# Side-chain changes in a minibinder against an NlpC family hydrolase

Our target is a cell wall-associated NlpC family hydrolase from Fluviicoccus.

The target sequence: MNFHRMTPRFAVLLLTVLTLFGCATTRASMPHAALLHVTGEEMLISAYGLMGTPYTPGGTSPSEGFDCSGFVRYVLLENGLSLPERSSDEMYRAGWQPVSREALKPGDLVFFQIGRQSRVNHVGIYVGDGQFIHAPARGGAVRVENLSLPYWQAAWSGARRVAAGG

The starting minibinder: MKPPETIEEAKAYLLEIIEKAKAGKLTPDEEEVFEEFIRMVRAGRKKSGRSLYRSPAFLELFREFVRSVARR

Every structure and binding effect here is a model prediction, and none is an experimental finding.

## Step 1: I7L and F62Y

The variant carrying I7L and F62Y is predicted to be affinity-lowering against the starting design, our incumbent. Binder residues Ile7, in helix 1, and Phe62, in helix 3, have no lasting contact with the target, yet the variant cannot be placed reliably. Contacts don't explain this, and we discard the pair.

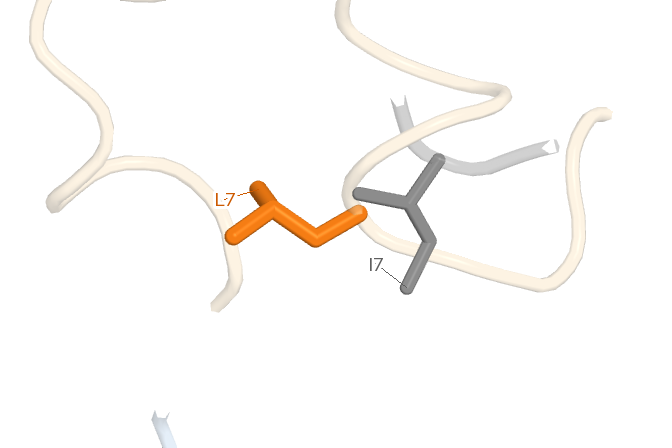
I7L, overlaid on the earlier pose, with the old side chain gray and the new one orange; target residues, blue in these close-ups, are too distant to appear. In every panel, a dashed line is a polar contact in that particular model; only those that persist from model to model count as bonds in the text.

## Step 2: L15F and Y53F

For L15F with Y53F, the computed classification is affinity-reducing. In binder helix 1, Leu15 rests against the target's Glu41 and Ile45. The binder's loop residue Tyr53 lies on target Ile45 and Ser46 and hydrogen-bonds to Asn79 and the Glu42 backbone. The variant has no dependable pose, perhaps through added bulk at 15 or the missing hydroxyl at 53. The incumbent stays.

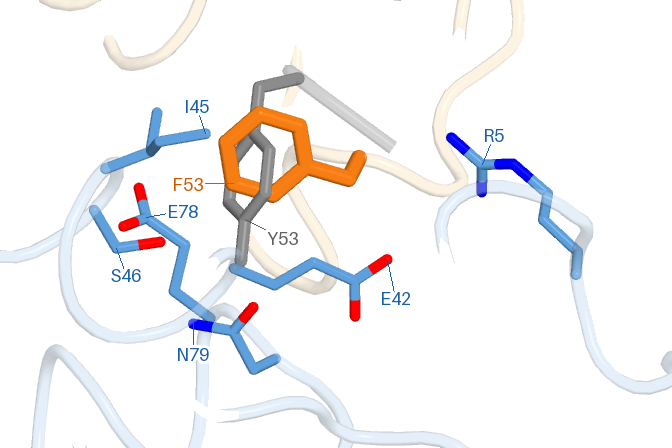
Y53F with target residues including Glu42, Ile45, Ser46 and Asn79.

## Step 3: V41I and Y53F

Predicted binding with V41I and Y53F holds about level. In binder helix 2, Ile41 meets target Gly49 as valine does. Phe53 lies against target Glu42 and Ile45 without tyrosine's hydrogen bonds, the pose shifts, and binder Arg54 lets go of target Glu78 and Asn79. So the hydroxyl seems dispensable, at least alongside Ile41. With nothing gained, we keep the incumbent.

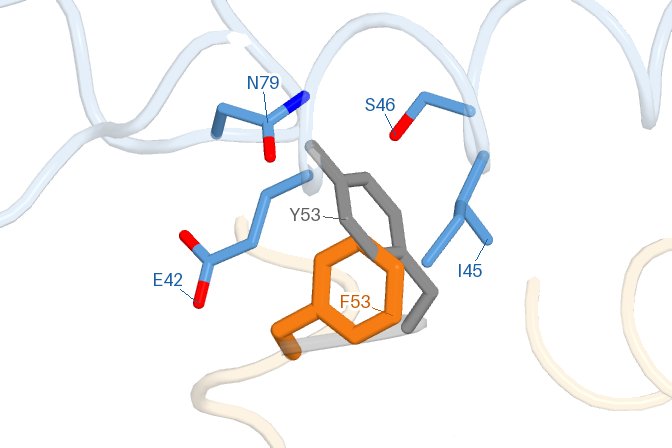
Y53F, with the old binder overlaid on the new pose, beside target Glu42, Ile45, Ser46 and Asn79.

## Step 4: S51E and R54K

The model marks S51E with R54K as affinity-lowering. Both sit in a binder loop. Ser51 hydrogen-bonds through its backbone to target Glu78, while Arg54 forms a salt bridge with target Glu42 and hydrogen-bonds to Asn79 and the Glu78 backbone. The variant's position is uncertain. Glutamate may repel Glu78, and lysine offers fewer hydrogen-bond donors than arginine. Neither is kept.

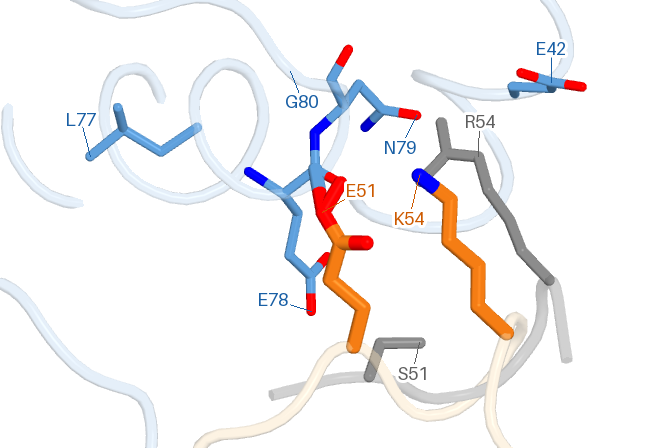
S51E and R54K near target Glu42, Glu78 and Asn79.

## Step 5: L15V and K22Y

L15V and K22Y together fall in the predicted affinity-reducing class. Lys22, in binder helix 1, lies along target Tyr48 and Val127, hydrogen-bonds to the Val127 backbone and pairs with Asp129. Tyrosine cannot supply that charge, and valine at 15 has less reach toward target Ile45. Either might explain why no clear pose emerges, and both are dropped.

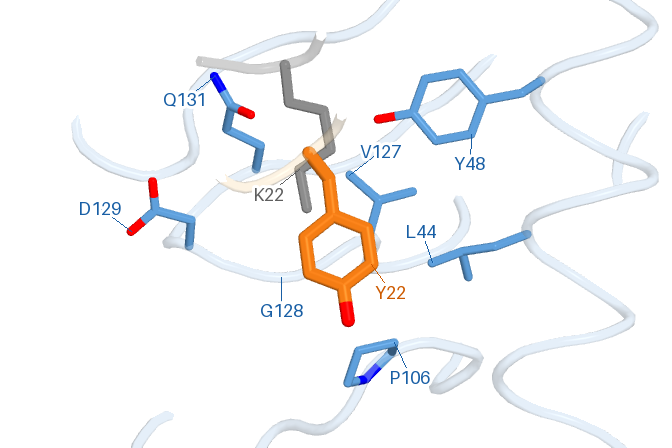
K22Y among target residues including Tyr48, Val127 and Asp129.

## Step 6: A10L

Binding with A10L is predicted to improve greatly. Neither alanine nor leucine at this helix 1 position keeps contact with the target. The binder's loop even gives up some contacts, including Tyr53 with target Ser46, so the interface doesn't explain the gain. Leucine may fill space within the binder and steady its helices, though that is an inference. This becomes the incumbent.

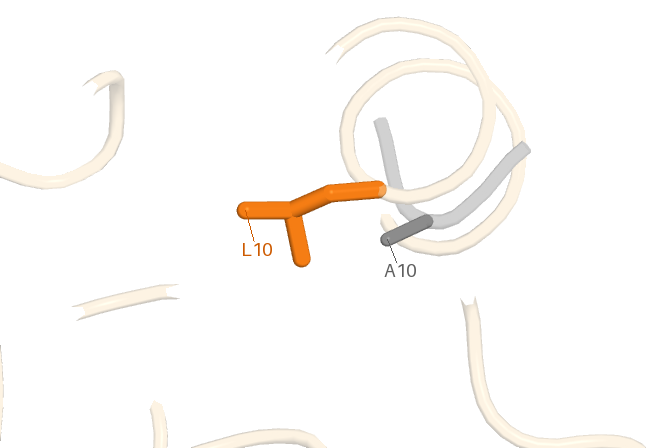
A10L, with no target residue near enough to draw.

## Step 7: I17L and E31R

The I17L, E31R variant is predicted to be affinity-enhancing. Binder positions 17, in helix 1, and 31, in helix 2, stay clear of the target before and after. Leucine generally favors helices more than isoleucine, and arginine makes the binder more positive opposite an acidic site, but we cannot credit either individually. Both join the incumbent.

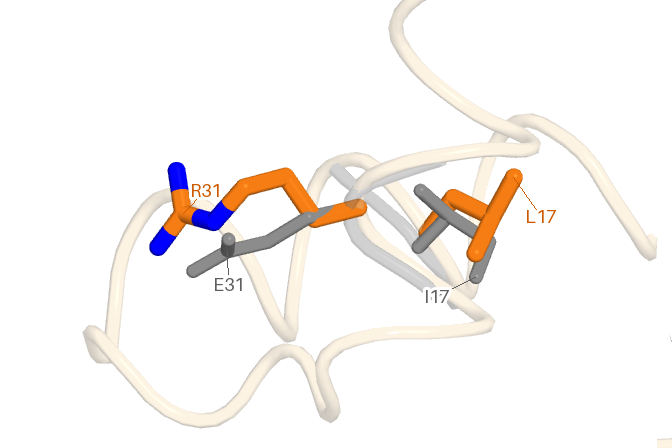
I17L and E31R, with no target residue within drawing range.

## Step 8: F37Y and R42I

For F37Y with R42I, the computed verdict is strongly affinity-reducing. In binder helix 2, Phe37 covers target Ile45 and Gly49, and Arg42 hydrogen-bonds to the backbone of target Met51. The model cannot settle on a placement for the variant. Burying a new hydroxyl may be costly, and isoleucine's side chain cannot donate that bond. We keep the incumbent.

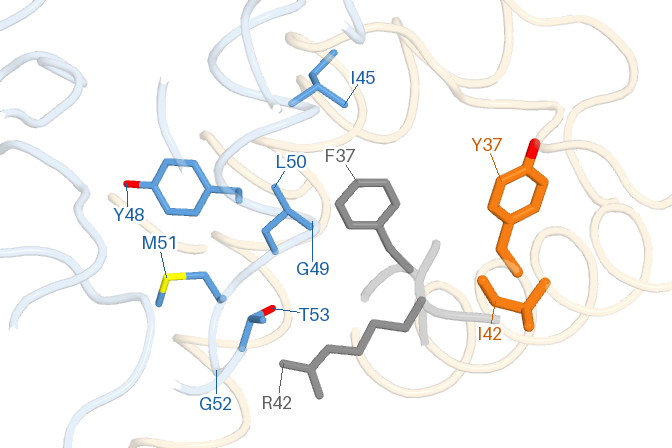
F37Y and R42I, overlaid on the earlier pose, near target Ile45, Gly49 and Met51.

## Step 9: F34Y and R42Y

Predicted binding with F34Y and R42Y worsens sharply. Phe34, also in binder helix 2, leans on target Tyr48, and the variant again lacks a trustworthy pose. Both replacements of Arg42 accompany large losses, suggesting that its long, flexible donor suits the target backbone. Each comes with a second change, however, so the case stays open. We drop both.

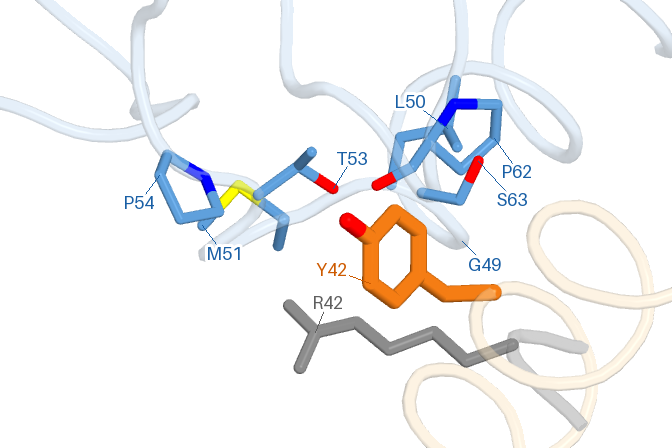
R42Y, overlaid on the earlier pose, near target residues including Gly49, Leu50 and Met51.

## Step 10: R54Y

Variant R54Y is modelled as affinity-lowering. In the incumbent, the binder's Arg54 pairs with target Glu42 and hydrogen-bonds to Asn79, whereas tyrosine only grazes them. Binder Lys11 also loses a salt bridge to target Glu41. This single change suggests that the acidic patch favors arginine's charge and hydrogen bonding over an aromatic ring. Arg54 stays.

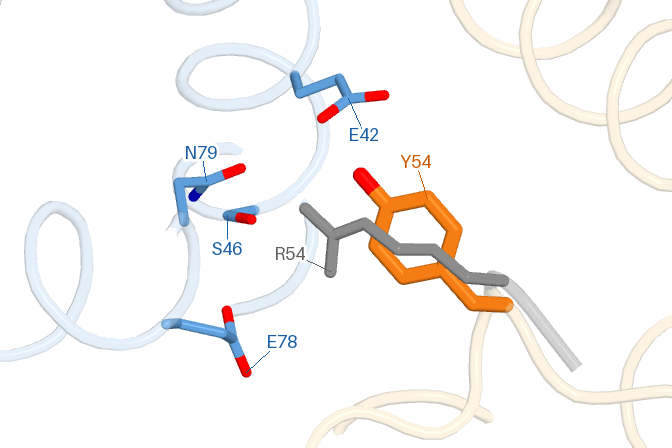
R54Y beside target Glu42, Ser46, Glu78 and Asn79.

## Step 11: I18L and F34Y

The predicted class for I18L with F34Y is strongly affinity-reducing. Ile18, in binder helix 1, sits against target Ile45 and Tyr48, and Phe34 shares that tyrosine. The variant finds no convincing pose. Altered branching or an added hydroxyl could upset a close hydrophobic fit; F34Y now features in two large losses, though never alone. The incumbent stands.

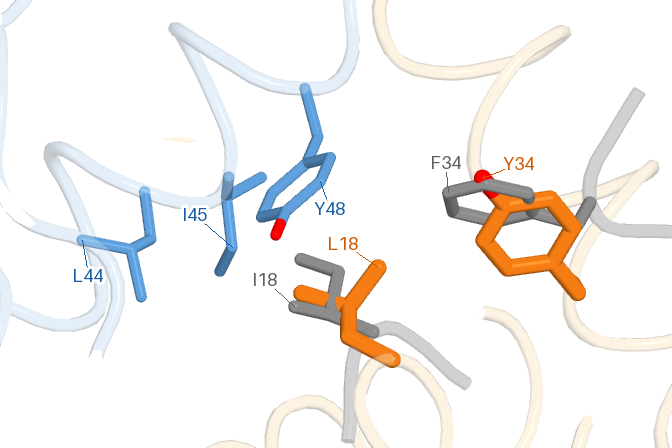
I18L and F34Y near target Leu44, Ile45 and Tyr48.

## Step 12: L14V

Binding with L14V is expected to worsen. Valine, in binder helix 1, still touches target Ile45 as leucine does. Elsewhere, binder Ile38 picks up target Met51, but Phe37 leaves target Gly49 and Lys11 loses its bridge to target Glu41. A shorter side chain probably supports the surrounding packing less well, so we retain Leu14.

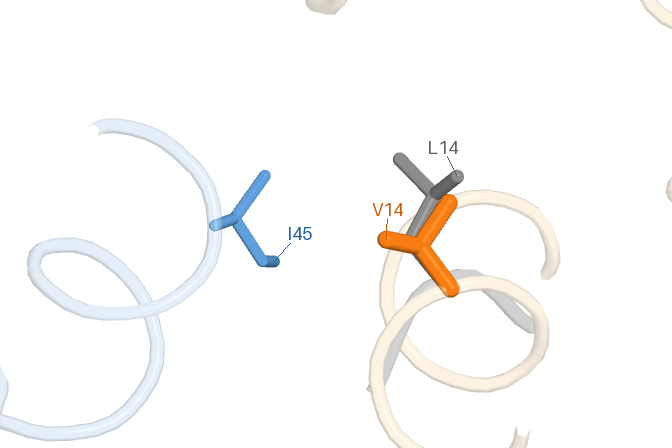
L14V against target Ile45.

## Step 13: V41S and R50E

The variant with V41S and R50E is predicted to be affinity-enhancing. Binder Ser41 keeps valine's contact with target Gly49, and loop position 50 only skims target Glu78 with either charge. Binder Phe37 gains target Tyr48, Ile38 gains Met51, and Arg42 hydrogen-bonds to the Gly52 backbone, although Lys11 loses Glu41. The smaller serine may let helix 2 settle closer, but its effect isn't isolated. We carry both forward.

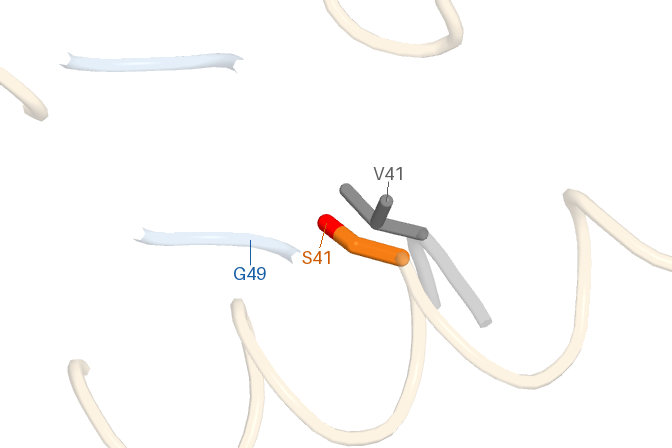
V41S opposite target Gly49.

## Step 14: A43E and E50R

For A43E with E50R, the computed classification is affinity-neutral. Position 43, in binder helix 2, stays off the target, and the restored Arg50 just brushes target Tyr74 and Glu78. Other contacts trade places: binder Lys11 regains target Glu41, while Tyr53 loses its bond to target Glu42. This hints that charge at 50 matters little, unless A43E masks an effect. The incumbent remains.

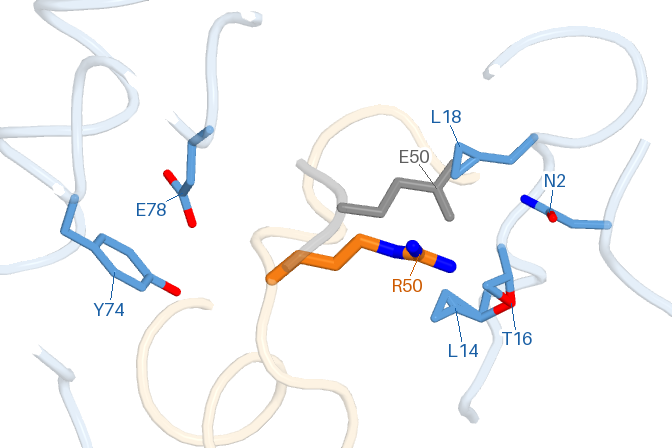
E50R, with the old binder overlaid on the new pose, near target residues including Tyr74 and Glu78.

## Step 15: K22S

Predicted binding with K22S worsens. The binder's serine makes hydrogen bonds to target Tyr48 and, through its backbone, Gln131. But lysine's salt bridge to Asp129 and its bond to the Val127 backbone disappear. As step 5 also hints, this site seems to favor a long, positive side chain, and we keep Lys22.

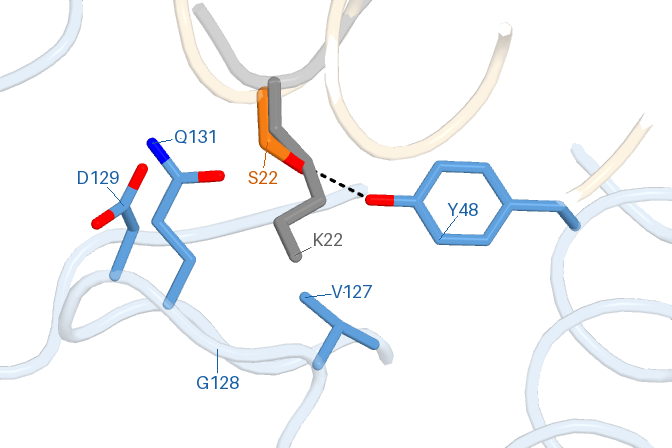
K22S beside target Tyr48, Val127, Asp129 and Gln131.

## Step 16: K11N and I18D

The model rates K11N with I18D as strongly affinity-lowering. Lys11, in binder helix 1, pairs with target Glu42 and lies against Ile45. In the variant the pose shifts: Asn11 meets target Glu41 and Tyr48, Asp18 moves to Met51 and Val144, and binder Leu14 and Leu15 both leave Ile45. Losing a salt bridge while putting charge into a hydrophobic patch plausibly displaces the helix. We discard both.

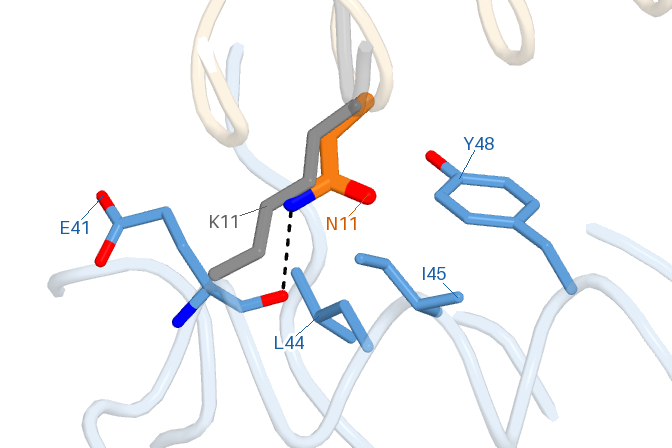
K11N, with the old binder overlaid on the new pose, near target Glu41, Leu44, Ile45 and Tyr48.

## Step 17: L14A and E19A

L14A with E19A falls in the predicted affinity-reducing class. Removing Glu19 from binder helix 1 takes a negative charge away from target Asp129, which in principle should help. Ala14 still touches target Ile45, but binder Phe37 loses target Tyr48 and Gly49. That echoes L14V, so shrinking Leu14 is the likelier cause. Neither change is kept.

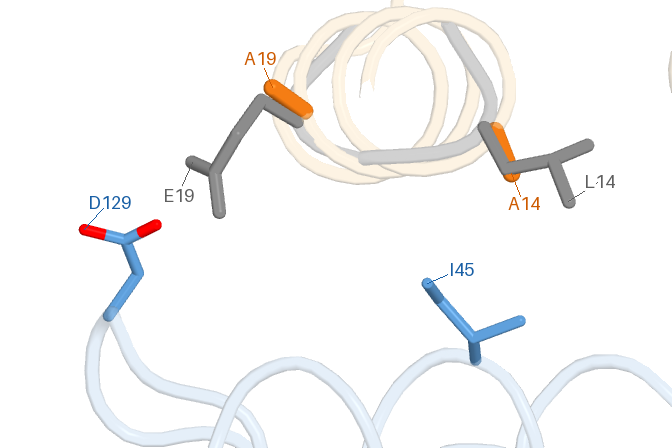
L14A and E19A with target Ile45 and Asp129.

## Step 18: K11L and R54Q

Binding with K11L and R54Q is predicted to worsen. Binder Leu11 keeps the contact with target Ile45 and Gln54 scarcely reaches target Glu42, so both salt bridges to that glutamate vanish. The hydrogen bonds from binder residues 53 and 54 go too. Neutral side chains appear to serve this acidic patch poorly, and the incumbent stays.

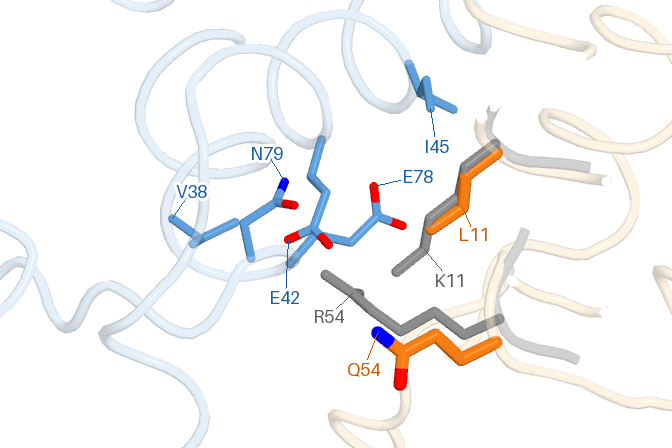
K11L and R54Q near target residues including Glu42, Ile45, Glu78 and Asn79.

## Step 19: I18W and G49L

Variant I18W with G49L is modelled as strongly affinity-lowering. Binder Ile18 fits against target Ile45 and Tyr48, while the binder's own Gly49, in a loop, lightly touches target Tyr74 and Glu78. No reliable pose is found. Tryptophan may be too bulky, or leucine may restrict a turn that needs glycine. Both are dropped.

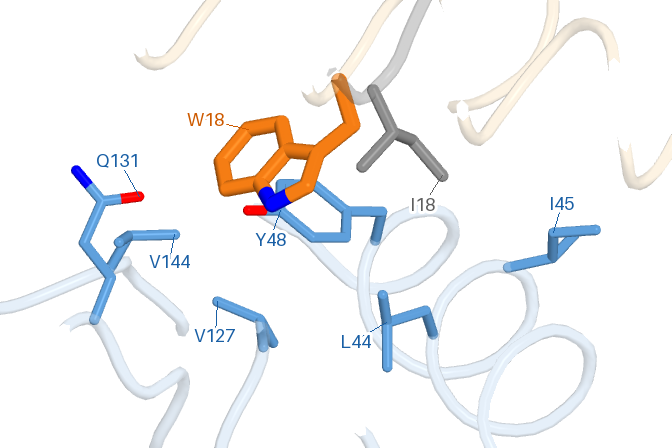
I18W, overlaid on the earlier pose, near target residues including Leu44, Ile45 and Tyr48.

## What this target wants

The best design comes from step 13 and carries A10L, I17L, E31R, V41S and R50E. It is predicted to bind far better than the start, with a well-defined modelled interface.

Its sequence: MKPPETIEELKAYLLELIEKAKAGKLTPDEREVFEEFIRMSRAGRKKSGESLYRSPAFLELFREFVRSVARR

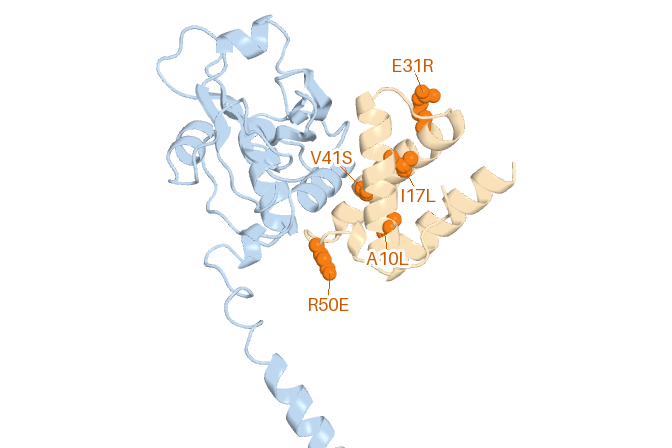
The final complex, with the target pale blue, the binder pale orange and side chains that differ from the start as orange spheres.

The predictions favor a hydrophobic center over the target's Ile45, Tyr48 and Gly49, supplied by binder Leu14, Leu15, Ile18, Phe34 and Phe37, with Ile38 on target Met51. Small serine is accepted at binder position 41. Away from the interface, leucine at 10 gives the clearest single gain.

Around that center, they favor long, positive side chains: binder Lys11 and Arg54 for target Glu42, and Lys22 for Asp129. Binder Arg45, never varied, pairs with target Glu78 and bonds to the Ser46 and Gly49 backbone, while Arg42 reaches the backbone of Gly52. Binder Tyr53 adds a ring against Ile45, though its hydroxyl may be optional.

The predictions argue against shortening Leu14 or removing the charge at 22 or 54. On the less direct evidence of paired changes, they also discourage replacing Lys11, Leu15, Ile18 or Arg42, and adding hydroxyls to the phenylalanines at 34 and 37.